Mutating an antibody Fv against ribosomal protein bS20

The target is the bacterial small ribosomal subunit protein bS20: MANHKSSLKRAKQDIVRNTRNKSRKTALKTITKKVDALVADGAAEDAKTTLLAAQKLFDQTAAKGTIHKKTASRKISRLTRRVNAAAK

The starting Fv, with each chain numbered sequentially, is: VH: QVQLVQSGAEVKKPGASVKVSCETSGYNFRGYFLSWVRQAPGHGLEWMGWIFPYVDFTNYAQKLQGRVTMTTDTSTSTAYMELRSLRSDDTAVYYCARDSVNGKGFDYWGQGTLVTVSS VL: DIQMTQSPSSVSASVGDRVTITCRASQGISNALAWFQHKPGKAPKLLIYAASNLQSGVPSRFSGSGSGTDFTLTISSLQPEDFATYYCQQRRSTPYTFGQGTRLEIK

Computed backbone of the complex, before any changes:
């Protein structure tokens, strides 16, 4: 009985953790697409402002272990270069 | 299954503030941009601003800068729009709208909240 | 701010007619344009996104075309339920401005 209740608690905790990780990945996808859309449309100032929010989210997501720190750094670096190139 | 349910109609006097709520369900609230749009009687639609709840990123229409605040409560999946220093020309139906994942359109809308500003 | 100008301001048409509504942007917006249908007492409804893509659940009689500054919404065979006001919206840069609307009346 106690081992069964402990197993149920762990299973519920796994579901919550997986849901939070999916939410973080979805949010990263959404904000990255927003930045790229703003770049494609020539909205440089909106793109710069949105990039700062994206950077905050990538840093938070890497700190939680949802993505690897090097992956977050690479994606932010690439996104920043696209924004900077559009500003020229 | 996606639903946005807004608070009820309000009547306010000039100079007051109003705070409209938008309770969401059926999707990942924090992972989508949410915008507020209004329509004054006899006029077209006007975009007011957006919020991205995950990081509280806001962008307000310049016309409203300084008078509008958009916030969220992620524990209830609810968005709020507060408009201060109300004037008679702020009389409108106020909508919340979720932007799609790719940011290309408002695919789900709340039912609207009539705010009337009168003496 | 990018201004969006719709024409005509209103149109009367019969069931079965082909109806065309145009939208012009004050500057280039690529394909960053959406079309909405708005009926009295209801929330706006997304019809078309990215100038030409039909939103899920929207009848195929609706179509969108254009890029740059000139855009068109077409209803190929008007139905009674299409009585509404139609809005274009540019999504290139904030504020995401709407056209002034085109009111469609059915004879």
């Amino acid at each position: 009985m106690a081992n069964h209740k402990s197993s149920l608690k762990r299973a519920k905790q796994d579901i919550v953790r997986n849901t939070r990780n999916k939410s973080r990945k979805t949010a990263l996808k959404t904000i990255t697409k927003k930045v790229d859309a703003l770049v494609a449309d020539g909205a440089a100032e909106d793109a710069k402002t949105t990039l700062l929010a994206a950077q905050k989210l990538f840093d938070q997501t890497a700190a939680k272990g949802t993505i690897h720190k090097k992956t977050a750094s690479r994606k932010i670096s690439r996104l920043t270069r696209r924004v900077n190139a559009a500003a020229k | 299954q996606v639903q946005l349910v807004q608070s009820g109609a309000e009547v306010k006097k000039p100079g007051a503030s109003v705070k409209v709520s938008c309770e969401t369900s059926g999707y990942n609230f924090r992972g989508y941009f949410l915008s507020w749009v209004r329509q004054a009687p006899g006029h077209g639609l006007e975009w007011m601003g957006w919020i991205f709840p995950y990081v509280d990123f806001t962008n307000y229409a310049q016309k409203l800068q300084g008078r509008v605040t958009m916030t969220t409560d992620t524990s209830t999946s609810t968005a709020y729009m507060e408009l201060r220093s109300l004037r008679s020309d702020d009389t409108a139906v106020y909508y919340c709208a979720r932007d799609s994942v790719n940011g290309k359109g408002f695919d789900y809308w709340g039912q609207g909240t009539l705010v009337t500003v009168s003496s | 701010d990018i201004q969006m100008t719709q024409s005509p301001s209103s149109v009367s048409a019969s069931v079965g007619d082909r109806v065309t509504i145009t939208c012009r942007a004050s500057q280039g917006i690529s394909n960053a344009l959406a079309w909405f249908q708005h009926k009295p007492g209801k929330a706006p409804k997304l019809l078309i996104y990215a100038a030409s893509n039909l939103q899920s659940g929207v009848p195929s009689r609706f179509s969108g075309s254009g890029s740059g500054t000139d855009f068109t919404l077409t209803i190929s065979s008007l139905q009674p339920e299409d009585f509404a006001t139609y809005y274009c919206q540019q999504r290139r840069s904030t504020p995401y401005t709407f056209g002034q609307g085109t009111r469609l009346e059915i004879k």

Structures and binding changes alike are computed rather than measured, and reflect how a model judges each variant's interface.

Q: What does heavy Y54→K, in CDR-H2, do to the starting design?

A: The variant is expected to be a weaker binder. An aromatic ring gives way to a flexible, positively charged side chain, but neither Fv is placed reliably on the target, so contacts cannot explain the loss. The starting design remains the incumbent, meaning the best so far.

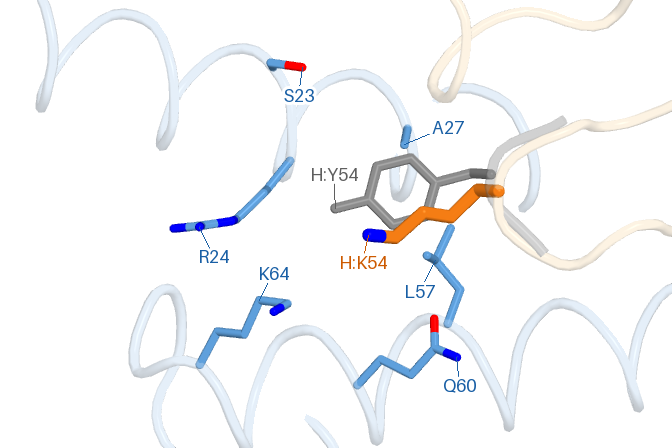
Heavy Y54→K is shown near target R24, A27, L57 and Q60, with the old side chain gray, the new one orange and target residues blue. Here and below, any dashes link polar atoms that lie close in one sampled model; the text goes by what most predictions agree on, which may be fewer bonds.

Q: How does light Y96→H, in CDR-L3, fare?

A: A weaker binder is expected, and the mutation is dropped. Histidine has a smaller, more polar ring than tyrosine, though with both poses uncertain, no particular interaction can be blamed.

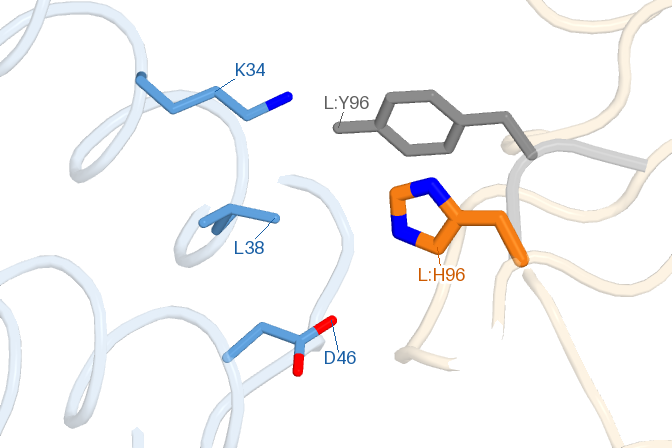
Light Y96→H is shown with target K34, L38 and D46.

Q: What follows from light R92→N, also in CDR-L3?

A: This variant is predicted to bind more weakly, so the incumbent stays. A short, neutral amide replaces a long, charged side chain, and there is again no dependable pose to interpret.

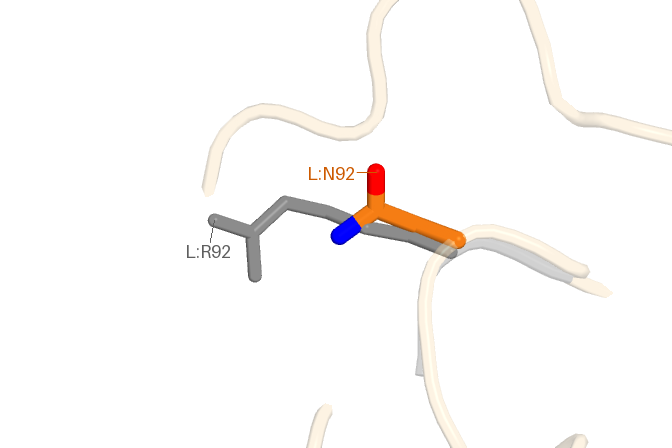
Light R92→N is shown with the old binder laid onto the new pose and no target residue close enough to draw.

Q: What happens when heavy F33→Y in CDR-H1, heavy N102→W in CDR-H3 and light S30→E in CDR-L1 come together?

A: The combination is expected to be a weaker binder and is discarded. It adds a hydroxyl, a bulky ring and a negative charge at once. The binding mode stays unresolved, and the effects cannot be separated.

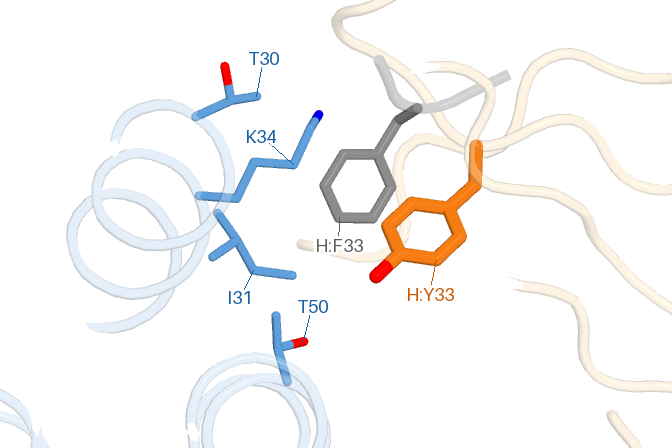
Heavy F33→Y is shown with target T30, I31, K34 and T50.

Q: How about heavy G31→D in CDR-H1, heavy F57→S in CDR-H2 and light T94→W in CDR-L3?

A: The prediction is for a weaker binder, and none of the three is kept. One loop gains an acid, another loses a ring and the third gains one. Without a trustworthy pose, the cause remains open.

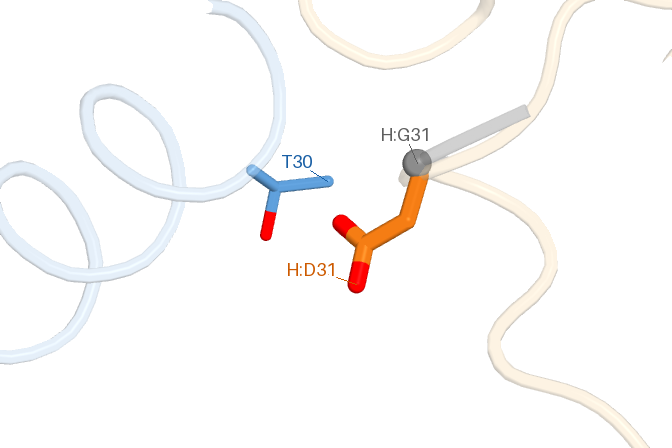
Heavy G31→D is shown beside target T30, with the old binder laid onto the new pose.

Q: What is the effect of light A32→P, in CDR-L1?

A: It is expected to give a stronger binder, which becomes the incumbent. The Fv now takes up a well-defined position, with light P32 resting against target D41. Proline restricts the backbone, so it may hold the loop in a shape that suits this helix end on the target.

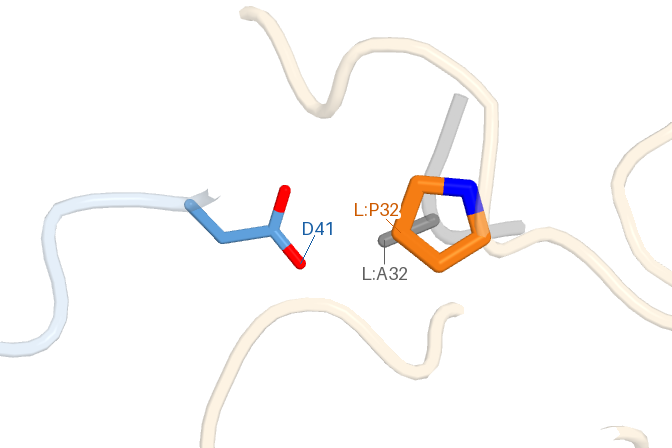
Light A32→P is shown next to target D41.

Q: With that proline in place, what does heavy Y32→K in CDR-H1 do?

A: Predicted binding is about the same, and the incumbent is retained. The tyrosine only grazes target T26, and the lysine only grazes target T30. Such a marginal role probably explains why two very different side chains serve about equally.

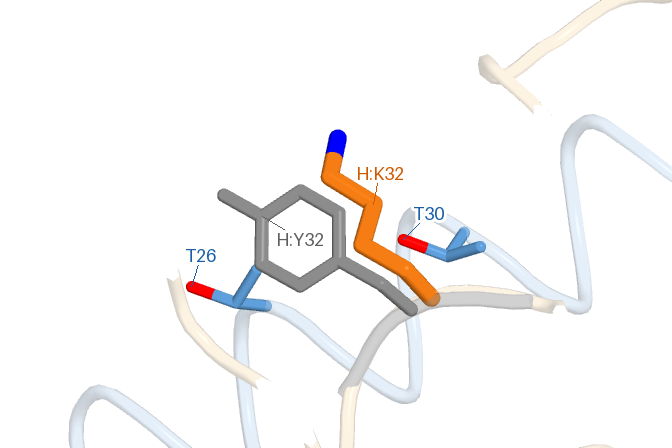
Heavy Y32→K is shown with target T26 and T30.

Q: How does heavy F33→Y, in CDR-H1, behave as a single mutation?

A: A far weaker binder is expected, so the phenylalanine stays. In the incumbent, its ring lies against target T30, I31 and K34, whereas the variant can no longer be placed with confidence. Tyrosine differs only by a hydroxyl, which suggests that this spot has little tolerance for extra length or polarity at the ring's tip.

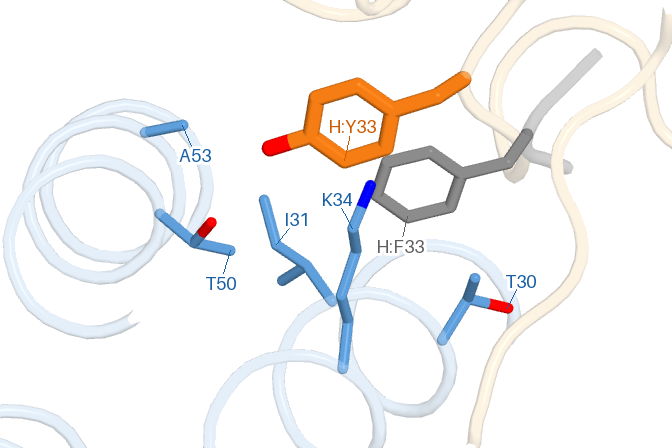
Heavy F33→Y is shown among target T30, I31, K34, T50 and A53.

Q: What comes of heavy V101→E and heavy K104→R in CDR-H3, together with light N31→K in CDR-L1?

A: This variant is expected to be a stronger binder, and all three mutations carry forward. Where heavy V101 simply leans on target K29, the glutamate forms salt bridges with target K29 and K33. Heavy K104 has no consistent partner, but the arginine meets target A37 and pairs with target D41. Light position 31 makes no lasting contact either way.

Elsewhere, heavy F57 gains contact with target L52, heavy F33 and F52 lose touch with target T30, and heavy N28 loses its hydrogen bond to the backbone of target S23. Matching the charges along the target helix is a plausible source of the gain, although no single mutation can be credited.

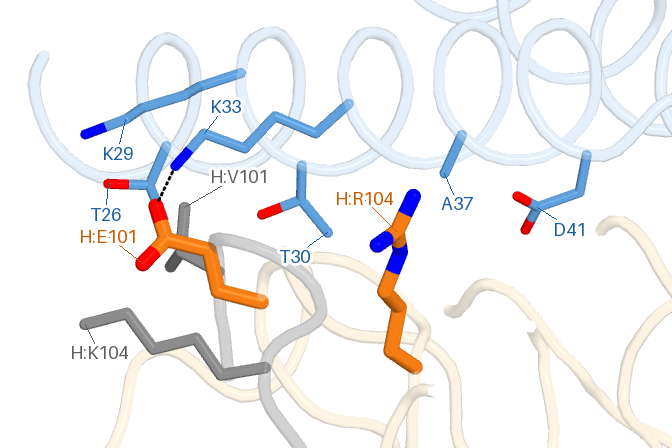
Heavy V101→E and heavy K104→R are shown with target K29, K33, A37 and D41.

Q: What does heavy G31→M, in CDR-H1, change?

A: The result is expected to be a far stronger binder, and it takes over as incumbent. Glycine offers a backbone hydrogen bond to target T30, while methionine lays a nonpolar side chain against target A27. Other contacts form too: heavy F33 with target A53, heavy V55 with target Q60, and heavy N102 with target A37. Meanwhile heavy F52 leaves target A27, and heavy Y54 gives up its hydrogen bond and packing with target R24.

The methionine may fill space left by the small target alanine, letting the Fv settle more snugly across the helices.

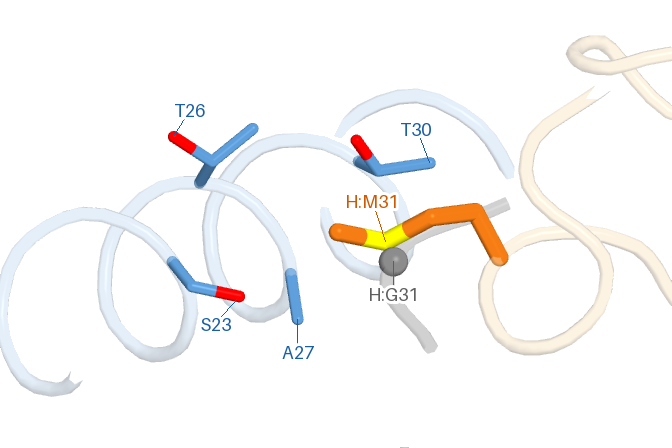
Heavy G31→M is shown with target S23, T26, A27 and T30.

Q: How does heavy F57→Y, in CDR-H2, compare with the incumbent?

A: It is predicted to bind much more weakly and is rejected. The phenylalanine covers target L52, A53 and K56, and with tyrosine the whole pose becomes uncertain. Leucine, alanine and the hydrocarbon stem of lysine make a largely nonpolar surface, where a hydroxyl might lose its water without finding a partner.

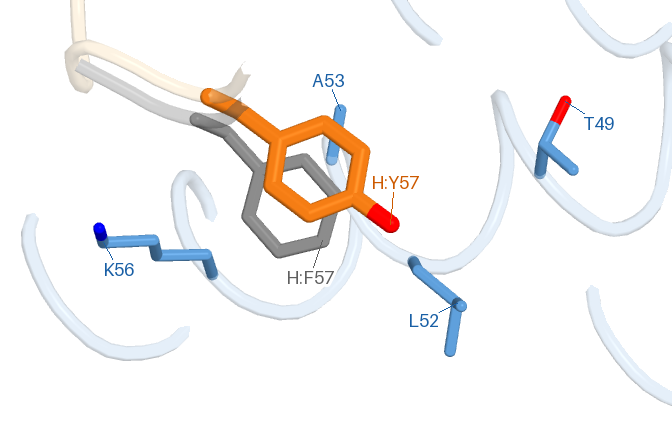
Heavy F57→Y is shown with target T49, L52, A53 and K56.

Q: What about heavy N102→L, in CDR-H3?

A: A stronger binder is expected, and the leucine joins the incumbent. Asparagine touches target A37, and leucine keeps that contact while also reaching target K33. A nonpolar side chain of similar size probably suits the alanine methyl and lysine stem better than an amide does. The earlier tryptophan here came with other mutations, so it does not settle how much bulk fits.

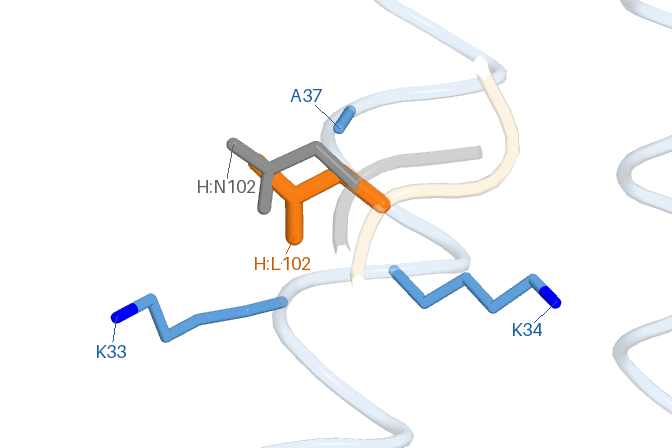
Heavy N102→L is shown with target K33, K34 and A37.

Q: What results from heavy F52→I and heavy N59→D in CDR-H2, plus light S93→N in CDR-L3?

A: Together they are expected to make a far weaker binder, and the incumbent stands. Beforehand, heavy F52 sits against target I31 and L57, heavy N59 against target T49, and light S93 against target E45. Afterward no reliable pose remains. Losing the ring could loosen the hydrophobic packing, and a new charge beside target T49 could be costly, but neither change is tested alone.

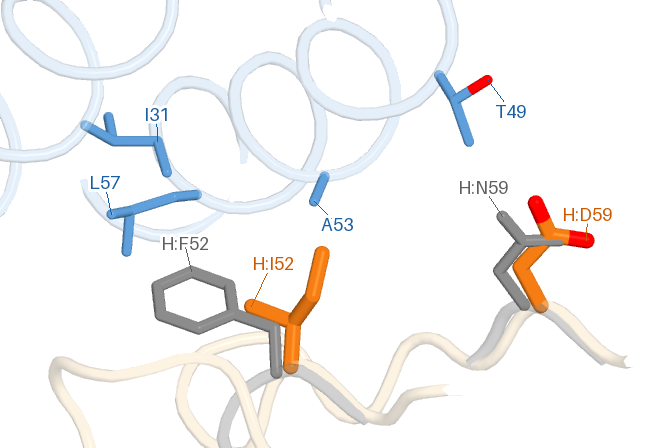
Heavy F52→I and heavy N59→D are shown with target I31, T49, A53 and L57, with the variant laid onto the earlier design's pose.

Q: What does heavy F33→Y do in the present incumbent's CDR-H1?

A: Once more the variant is expected to be a far weaker binder, and it is set aside. The tyrosine makes a hydrogen bond to target T50 but forfeits phenylalanine's packing against target I31, K34, T50 and A53. Heavy D99 also loses its salt bridge to target K34, heavy F52 parts from target L57, and heavy V55 trades target Q60 for A53. The new hydrogen bond apparently cannot repay the disturbance around it.

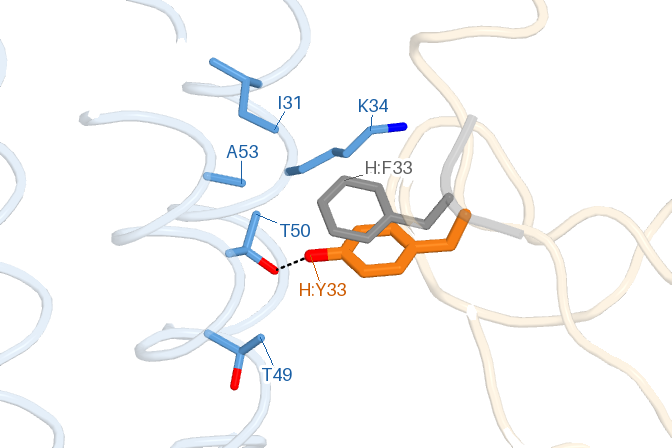
Heavy F33→Y is shown with target I31, K34, T49, T50 and A53.

Q: How do heavy F52→L in CDR-H2, heavy S100→D in CDR-H3 and light Y96→I in CDR-L3 fare together?

A: Much weaker binding is predicted, so none is adopted. Heavy F52 fits against target I31 and L57, whereas leucine merely brushes target I31 and A53. Light Y96 lies against target D46 and hydrogen bonds to it, while isoleucine finds no stable partner. Heavy D100, like the serine, hardly reaches target K34, and the salt bridge from heavy D99 to that lysine disappears.

The backbone of heavy M31 gains a hydrogen bond to target K34, but heavy F33 loses target A53 and heavy E101 loses target T30. Removing both aromatic rings is a likely cause, though the acid may contribute.

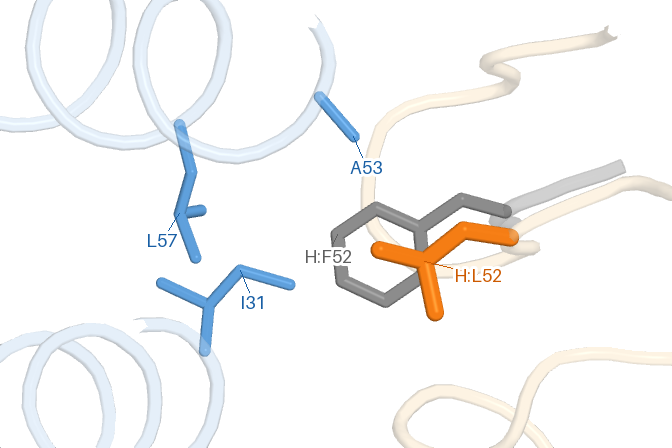
Heavy F52→L is shown with target I31, A53 and L57.

The best design overall carries heavy G31→M, V101→E, N102→L and K104→R, with light N31→K and A32→P. Its interface is confidently modelled, and it is expected to be a far stronger binder than the start. Its sequence is: VH: QVQLVQSGAEVKKPGASVKVSCETSGYNFRMYFLSWVRQAPGHGLEWMGWIFPYVDFTNYAQKLQGRVTMTTDTSTSTAYMELRSLRSDDTAVYYCARDSELGRGFDYWGQGTLVTVSS VL: DIQMTQSPSSVSASVGDRVTITCRASQGISKPLAWFQHKPGKAPKLLIYAASNLQSGVPSRFSGSGSGTDFTLTISSLQPEDFATYYCQQRRSTPYTFGQGTRLEIK

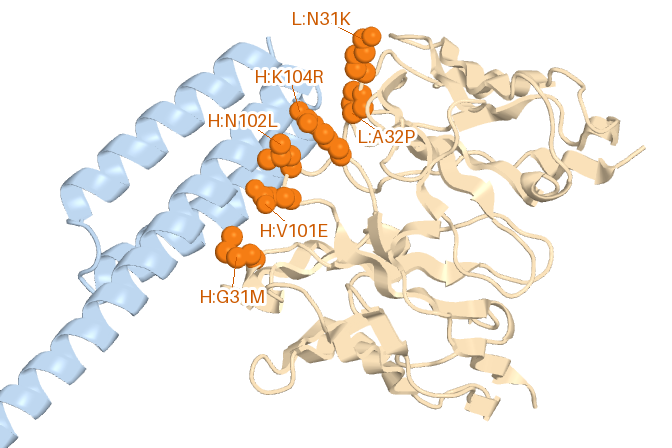
The whole final complex is shown with the target pale blue, the binder pale orange and side chains that differ from the start as orange spheres.

The predictions favor a nonpolar, largely aromatic heavy-chain surface across the target's helices. Heavy F33 meets target I31, K34, T50 and A53, heavy F52 meets target I31 and L57, and heavy F57 meets target L52 and A53. Heavy Y54 and V55 add to the cover over target L57, while heavy W50 and N59 rest on target T49. Around this core, methionine is favored at heavy 31, against target A27 and T30, and leucine at heavy 102, against target K33 and A37.

They also favor specific partners for the target's charges: heavy D99 for target K34, heavy R104 for target D41, and light Y96 for target D46, whose backbone also hydrogen bonds to that of light R92. Heavy E101 ends up against target T30 without its earlier salt bridges, so the need for its charge is less certain. Proline is preferred at light 32, beside the target loop at G42 and A43.

The changes the predictions most clearly advise against are hydroxyls on heavy F33 or F57. Aliphatic replacements for heavy F52 or light Y96 also look best avoided, although that evidence comes only from combined mutations.